Biochemist: The target is an HTH dtxR-type domain-containing protein from Candidatus Diapherotrites, possibly just one domain of it. Its site is mostly helical, with hydrophobic residues among charged ones. We start from a 73-residue minibinder.

Target: MMNIKKDFLNEELQCIIHEKSCENEEMYLKVIYVLEEDGVKPVCSSHIAKALNIALPSVVEMLAKMQKKGLIKYDGRKGVFFKPKGKQTAKKIVRNLRLFEVFFKNELKMKNGEKFACKFEHAVNPEVITALNKFLKNPTKCPHGKIIPK

Starting binder: NDEDISKKEFKRLAKNFEKLVEKRYGRSVSKIVDKAAKKHLKKAGDDPYEYETQFIDALNEVIETLYKIEKNQ

Co-folded model of the target and the binder:
Amino acid sequence: MMNIKKDFLNEELQCIIHEKSCENEEMYLKVIYVLEEDGVKPVCSSHIAKALNIALPSVVEMLAKMQKKGLIKYDGRKGVFFKPKGKQTAKKIVRNLRLFEVFFKNELKMKNGEKFACKFEHAVNPEVITALNKFLKNPTKCPHGKIIPK
Amino acid sequence: NDEDISKKEFKRLAKNFEKLVEKRYGRSVSKIVDKAAKKHLKKAGDDPYEYETQFIDALNEVIETLYKIEKNQ
């Protein structure tokens, strides 16, 4: 049962890995949010490294940068916790991702809709996101049954 | 594996999007999807690395246009 959720989570996270350097911070925010949502508490650097299939030292380096920016509190022994700024940013990013998942998977009937959602979420402005949400009739859940953050 | 959107995927996405817009706004509005898709498919040519970029551009164009239509109503 946990493996099924872990496999599903890996599909969404696999699409997230495509992002470039300045988007790497957003990738980590999305991953931390999704892991925490799925009941991984506390989220540790090893969880992130395993979920993203990347080297642990790279994860630790990025988490340190994110802590300096005030997005998270990170302790190598206690794990990763969102600060309010980081949580709000993560919710915005995950909201946009899940709106596009609804669009590509539910409405456009694409089996690999998560792949397209990750690619498109960074290519649009906030006004288009507002229009998309109205077009989709204000969905509350993504195709995988997870809540679309407000 | 790391492939961009294929030409076949582009066409499927565009067709399904046009049907969706037609259902919600009628056929005259849905023609903006067909027009944008044809324009951007042509811009992609036969370059397998361009279909993703061109579909994203087509999608932005259509969604922005639909937003303006609803905003003016």

Structural biologist: Every structure and binding effect here is computed, and none is measured. Residues numbered 100 or above are the target's, and lower numbers are the binder's. Each round is compared with the baseline, the best design so far.

Biochemist: Leu13, in helix 1, rests against the target's Phe104, Met110 and Phe116. Is Leu13→Gly predicted to gain or lose affinity?

Structural biologist: It loses affinity in the model, so the baseline stands. Gly13 only grazes Leu108 and Met110. Besides giving up packing, glycine probably makes the helix less stable.

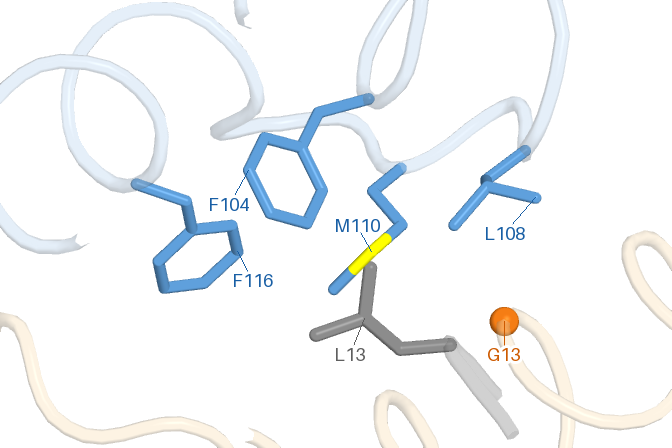
Leu13→Gly near Phe104, Leu108, Met110 and Phe116, with the old side chain gray, the new one orange and target residues blue. Dashes in these pictures mark polar contacts in a single prediction; some don't hold up in repeat predictions, and the text doesn't count them.

Biochemist: Ile63, in helix 3, contacts Ala131 and Leu132. What does Ile63→Phe do to predicted affinity?

Structural biologist: It raises it, and this becomes the baseline. Phe63 keeps those partners and also reaches Phe103, Val128 and Phe135, while neighboring Glu64 gains a hydrogen bond to Asn125. The ring likely fills a hydrophobic pocket that isoleucine only partly occupies.

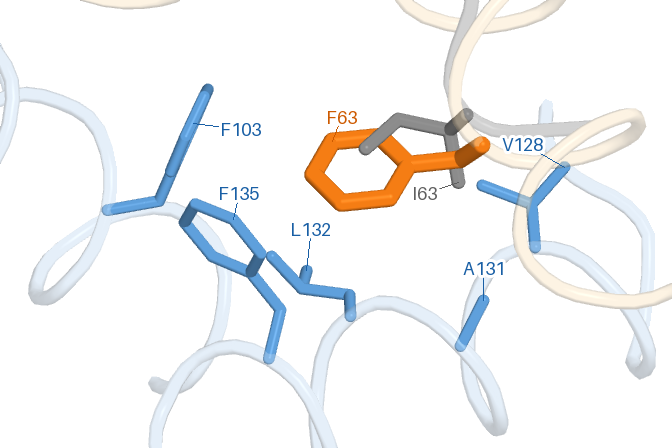
Ile63→Phe with Phe103, Val128, Ala131, Leu132 and Phe135.

Biochemist: With that ring sitting between Phe103 and Phe135, does Phe63→Gln leave binding intact?

Structural biologist: No, predicted binding is severely impaired. Gln63 holds on to Val128 alone. A polar amide presumably makes a poor partner for these nonpolar walls, so Phe63 stays.

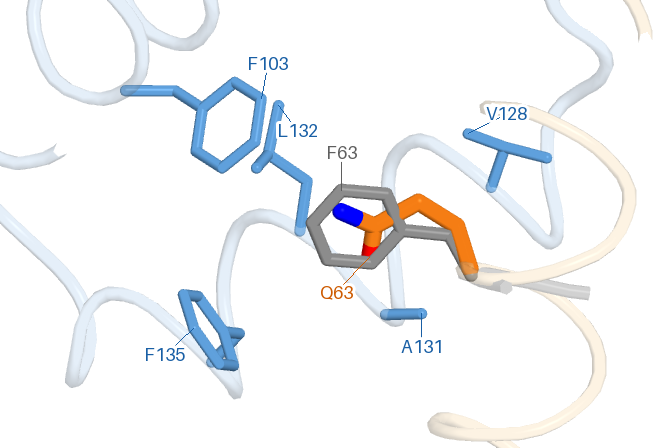
Phe63→Gln with Phe103, Val128, Ala131, Leu132 and Phe135.

Biochemist: Next is Phe17→Tyr/Phe55→Tyr/Phe63→Met/Glu70→Arg. Phe17, in helix 1, touches Phe103, Leu108 and Phe135. In helix 3, Phe55 meets Phe116, Phe63 occupies its pocket and Glu70 forms a salt bridge with Lys134. Does this variant gain or lose?

Structural biologist: It loses a great deal of predicted affinity and is dropped. The binder shifts on the target: Tyr17 leaves Phe135, Tyr55 moves to Phe120, and Met63 lets go of Val128 and Ala131. Arg70 hardly reaches Lys134, whose positive charge it now shares. Any of these could contribute.

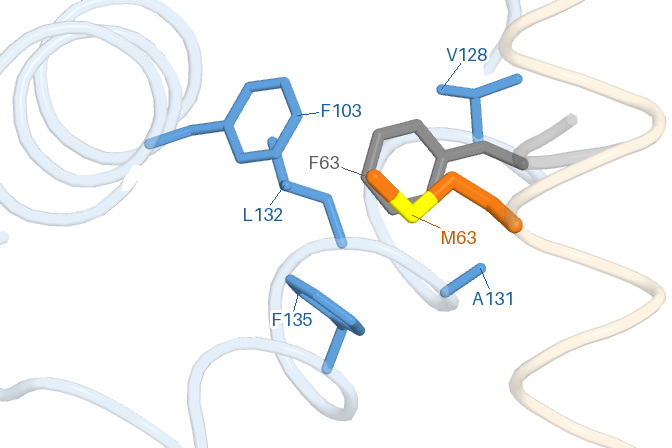
Phe63→Met, one of this round's mutations, with Phe103, Val128, Ala131, Leu132 and Phe135.

Biochemist: Leu20, in helix 1, lies against Glu107 and Phe135. Tell me what Leu20→Lys does to affinity.

Structural biologist: It leaves it about unchanged in the prediction, and we keep leucine. Lys20 retains both contacts and adds a salt bridge to Glu107. The cost of pulling charges out of water may offset that pairing.

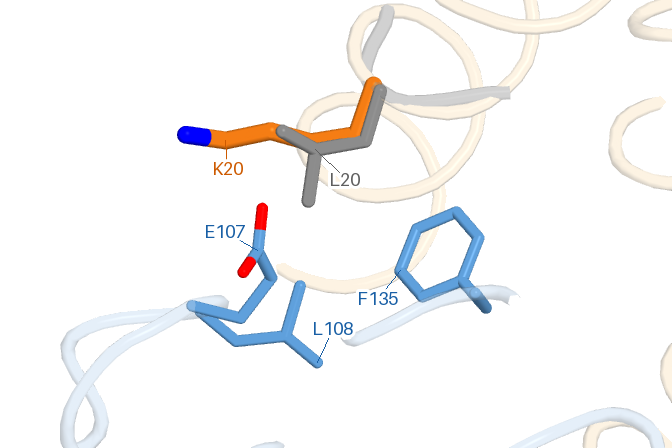
Leu20→Lys with Glu107, Leu108 and Phe135.

Biochemist: Ile56, in helix 3, packs against Phe116 and Phe120. Does binding survive Ile56→Leu?

Structural biologist: Yes, it is predicted to be essentially untouched. Leu56 meets the same rings, which seem indifferent to where the side chain branches. The baseline stays.

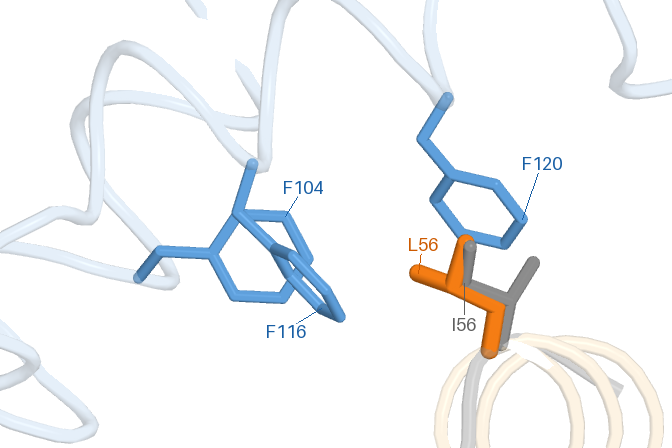
Ile56→Leu with Phe104, Phe116 and Phe120.

Biochemist: Ile5, in the N-terminal loop, touches Met110 in the baseline. Does Ile5→Val gain or lose affinity?

Structural biologist: Neither; computed affinity is conserved, and Ile5 remains. Val5 settles against Phe116 instead, so the loop may simply trade one small hydrophobic contact for another.

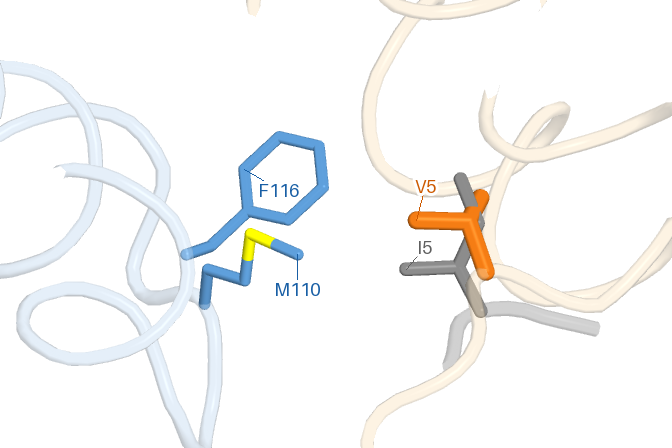
Ile5→Val with Met110 and Phe116.

Biochemist: In the same loop, Asp2 hydrogen-bonds to Asn112 through its backbone. What is the effect of Asp2→His?

Structural biologist: Expected affinity hardly moves, so the mutation isn't kept. His2 has no lasting contact with the target, which suggests that a bond so near the chain's end is worth little.

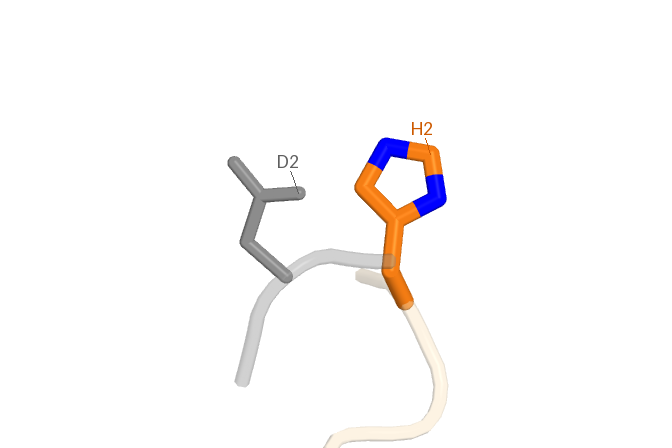
Asp2→His, with the old binder laid onto the new pose and no target residue close enough to draw.

Biochemist: Back in helix 1, Leu13 now contacts Leu108 and Met110. Does Leu13→Ser leave binding intact?

Structural biologist: Yes, the model has it about the same, and the baseline holds. Ser13 still touches Met110, and Asn16 picks up a hydrogen bond to the backbone of Leu108. Glycine's penalty may therefore reflect helix flexibility more than lost bulk, though that round also lacked Phe63.

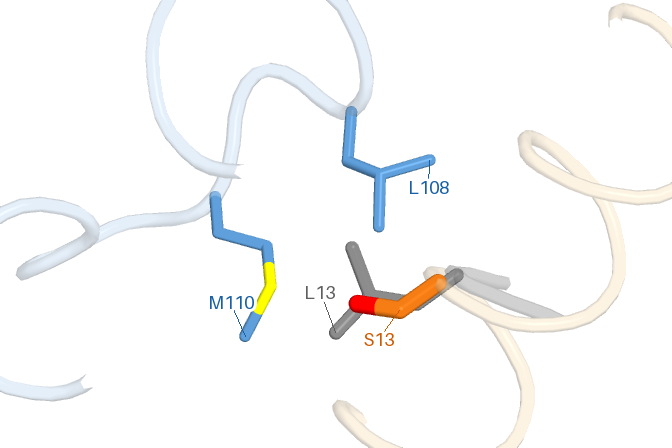
Leu13→Ser with Leu108 and Met110.

Biochemist: Consider Asp2→Asn/Leu20→Phe/Ile56→Phe/Phe63→Trp. The old residues contact Asn112, the Glu107 and Phe135 pair, the Phe116 and Phe120 pair, and the pocket, respectively. Is affinity gained or lost?

Structural biologist: It is lost by a wide predicted margin, and none of these carries forward. Asn2 comes away from the target, Phe20 and Phe56 keep their positions' partners, and Phe56 adds Lys119. Trp63 misses Ala131, while the binder's Phe17 and Val21 both lose Phe135. Larger rings may crowd the area around Phe135, but no single mutation can be blamed.

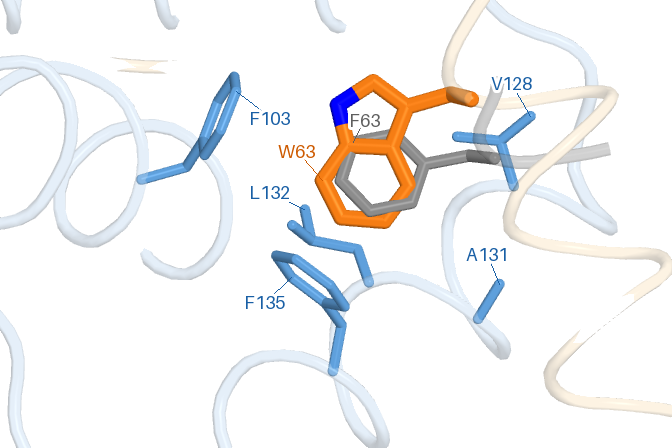
Phe63→Trp, one of this round's mutations, with Phe103, Val128, Ala131, Leu132 and Phe135.

Biochemist: Glu64, in helix 3, hydrogen-bonds to Asn125 and leans on Val128. What does Glu64→Ser do?

Structural biologist: It leaves predicted affinity where it is, so glutamate stays. Ser64 scarcely reaches either residue. Water probably satisfies those polar groups about as well as they satisfy each other.

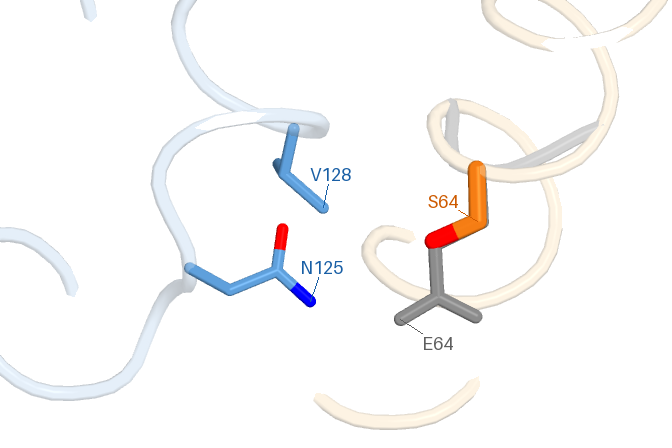
Glu64→Ser with Asn125 and Val128.

Biochemist: Phe17 nestles against Phe103, Leu108 and Phe135. Is binding preserved with Phe17→Tyr on its own?

Structural biologist: No, it impairs modelled binding, and we keep Phe17. Tyr17 retains only Phe103. The added hydroxyl likely fits badly in these hydrophobic surroundings and displaces the ring. That could account for part of the loss in the earlier combination containing it.

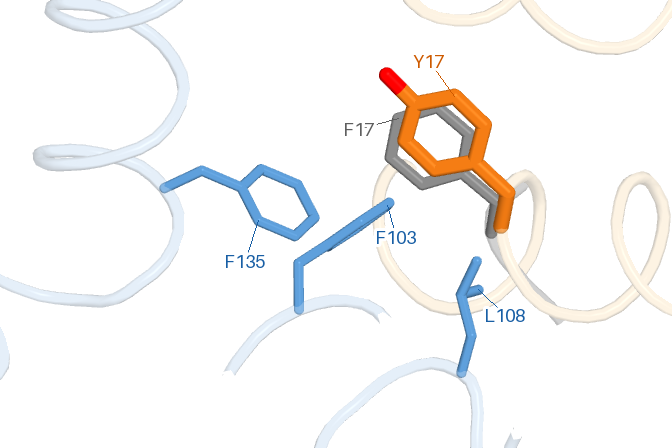
Phe17→Tyr with Phe103, Leu108 and Phe135.

Biochemist: Returning to Asp2 and its backbone bond to Asn112, does Asp2→Glu gain or lose affinity?

Structural biologist: Neither, by the prediction, and the baseline is unchanged. Glu2 only brushes Asn112. As with histidine, the bond appears dispensable.

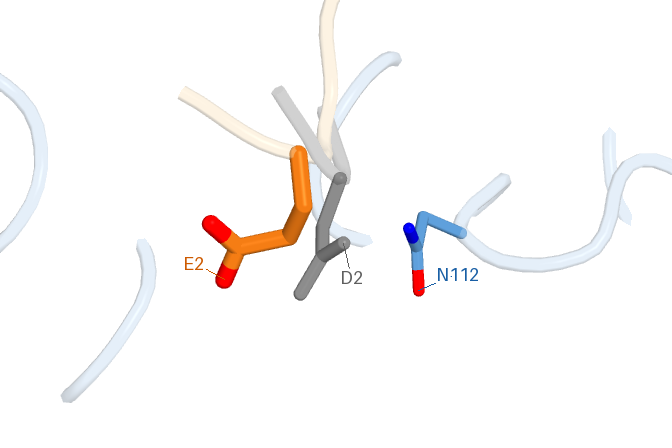
Asp2→Glu with Asn112.

Biochemist: Its loop neighbor Glu3 touches Lys115 and forms a salt bridge with Lys119. How does Glu3→Leu affect affinity?

Structural biologist: It makes no clear predicted difference and isn't adopted. Leu3 finds no stable partner on the target. An exposed ion pair on a flexible end probably contributes little.

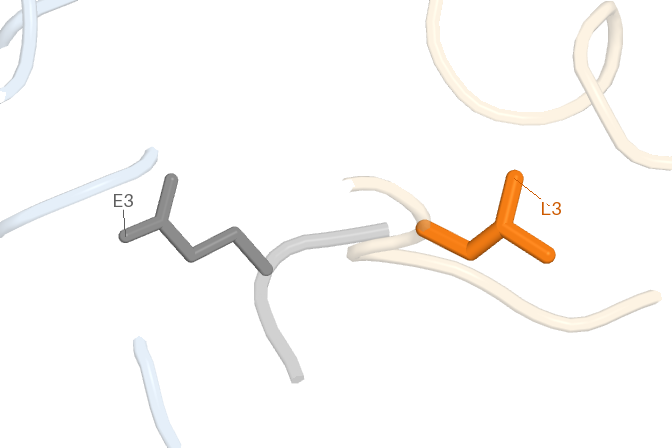
Glu3→Leu, with the old binder laid onto the new pose and no target residue close enough to draw.

Biochemist: Glu52, in helix 3, also pairs with Lys119 and lies against Phe116. Does Glu52→Phe leave binding intact?

Structural biologist: Yes, computed binding is much the same, so Glu52 remains. Phe52 spreads across Phe104, Met110, Phe116 and Lys119, but the salt bridge goes and the binder's Phe55 loses Phe116. The gains and losses may cancel.

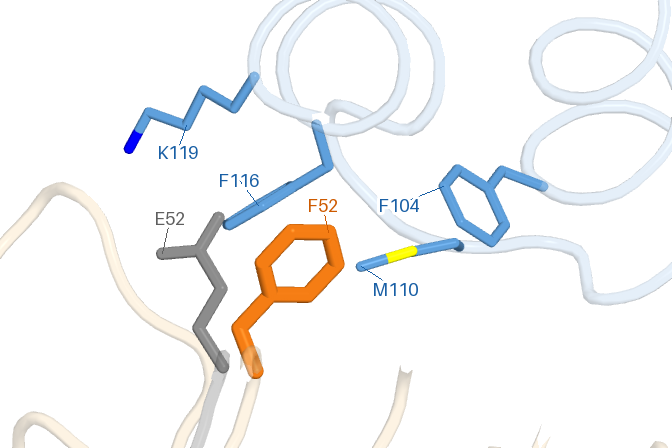
Glu52→Phe with Phe104, Met110, Phe116 and Lys119.

Biochemist: Phe63 still contacts Phe103, Val128, Ala131, Leu132 and Phe135. Does Phe63→Ala gain or lose?

Structural biologist: It loses heavily in predicted affinity, and Phe63 stays. Ala63 reaches only Val128. Alanine is nonpolar and suits a helix, so the likeliest cause is the space it leaves empty.

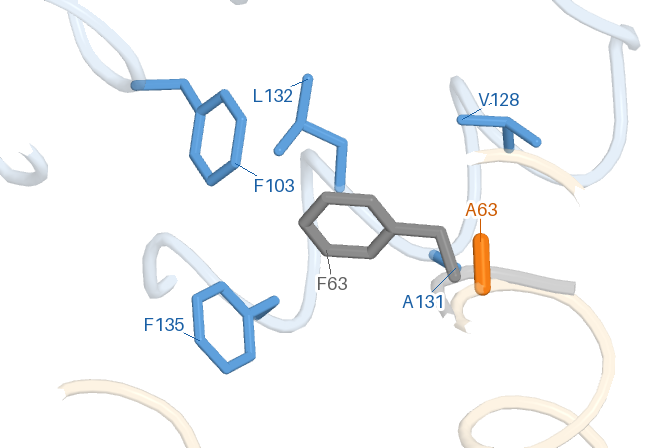
Phe63→Ala with Phe103, Val128, Ala131, Leu132 and Phe135.

Biochemist: Now Thr53→Ile/Ile56→Phe/Glu64→Met/Glu70→Asp, all in helix 3. Thr53 has no steady target partner, Ile56 meets Phe116 and Phe120, Glu64 meets Asn125 and Val128, and Glu70 pairs with Lys134. What happens to affinity?

Structural biologist: The set raises predicted affinity and becomes the baseline. Ile53 stays clear of the target, Phe56 lies against the same rings, and Asp70 keeps the salt bridge. Met64 gives up the hydrogen bond and packs against Glu127 and Val128, while Leu66 gains Phe135. Better nonpolar packing is plausible, but the credit can't be divided. Phe56 also appears in the poorly ranked tryptophan combination, so its company seems to matter.

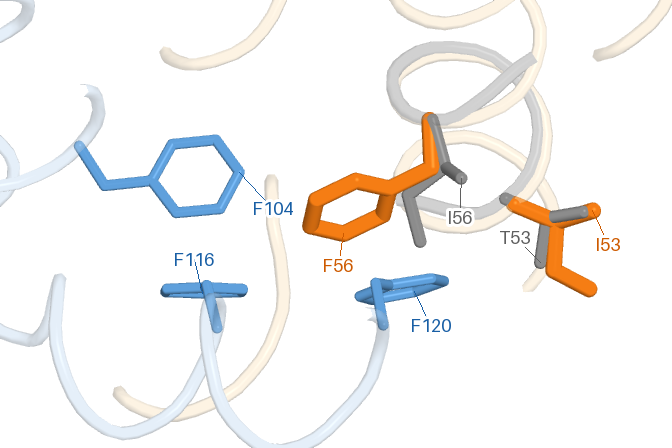
Ile56→Phe and Thr53→Ile with Phe104, Phe116 and Phe120.

Biochemist: With Met64 against Glu127 and Val128, does Met64→Phe leave binding intact?

Structural biologist: Yes, essentially untouched in the model, and methionine stays. Phe64 keeps Glu127 but loses Val128. This position seems to sit on the rim, where a ring has no pocket to fill.

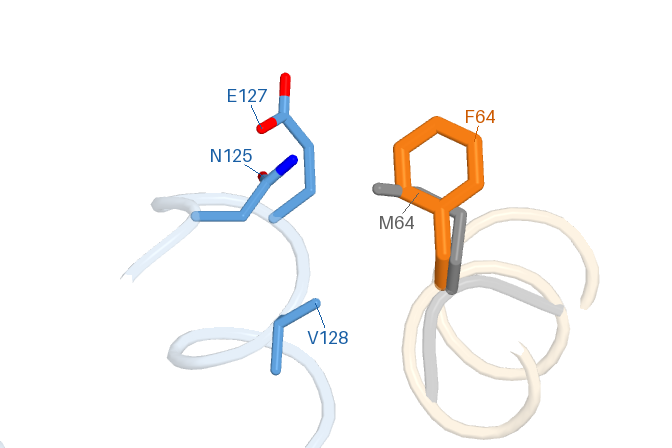
Met64→Phe with Asn125, Glu127 and Val128.

Biochemist: Which design is best overall?

Structural biologist: The one carrying Thr53→Ile/Ile56→Phe/Ile63→Phe/Glu64→Met/Glu70→Asp. Its predicted binding is far better than the starting design's, and its interface is modelled with confidence.

Final binder: NDEDISKKEFKRLAKNFEKLVEKRYGRSVSKIVDKAAKKHLKKAGDDPYEYEIQFFDALNEVFMTLYKIDKNQ

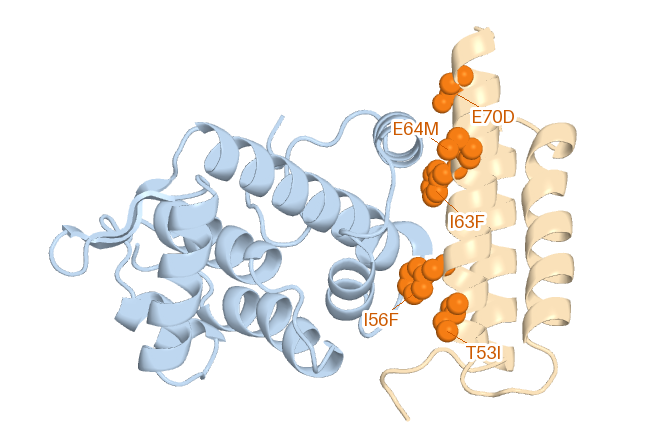
The final complex, with the target pale blue, the binder pale orange and side chains that differ from the start as orange spheres.

Biochemist: So what does this target want from a binder?

Structural biologist: The predictions favor phenylalanine at binder position 63, filling the pocket formed by the target's Phe103, Val128, Ala131, Leu132 and Phe135. They also favor phenylalanine at 17, against Phe103 and Phe135. The binder's Leu20, Val21, Tyr25 and Leu66 surround Phe135 too, and Leu59 covers Phe103 and Phe104, though of these only position 20 is varied. A hydrophobic side chain at 56 suits Phe116 and Phe120.

At the edges, the best design pairs Arg24 with Glu107, Glu52 with Lys119 and Asp70 with Lys134. Positions 2, 3, 5, 20, 52 and 64 tolerate the single mutations tried, and extra contacts alone don't guarantee a predicted gain.

The predictions argue against a small or polar residue at 63, tyrosine at 17 and glycine at 13. Methionine or tryptophan at 63 and arginine at 70 are suspect too, but appear only in combinations.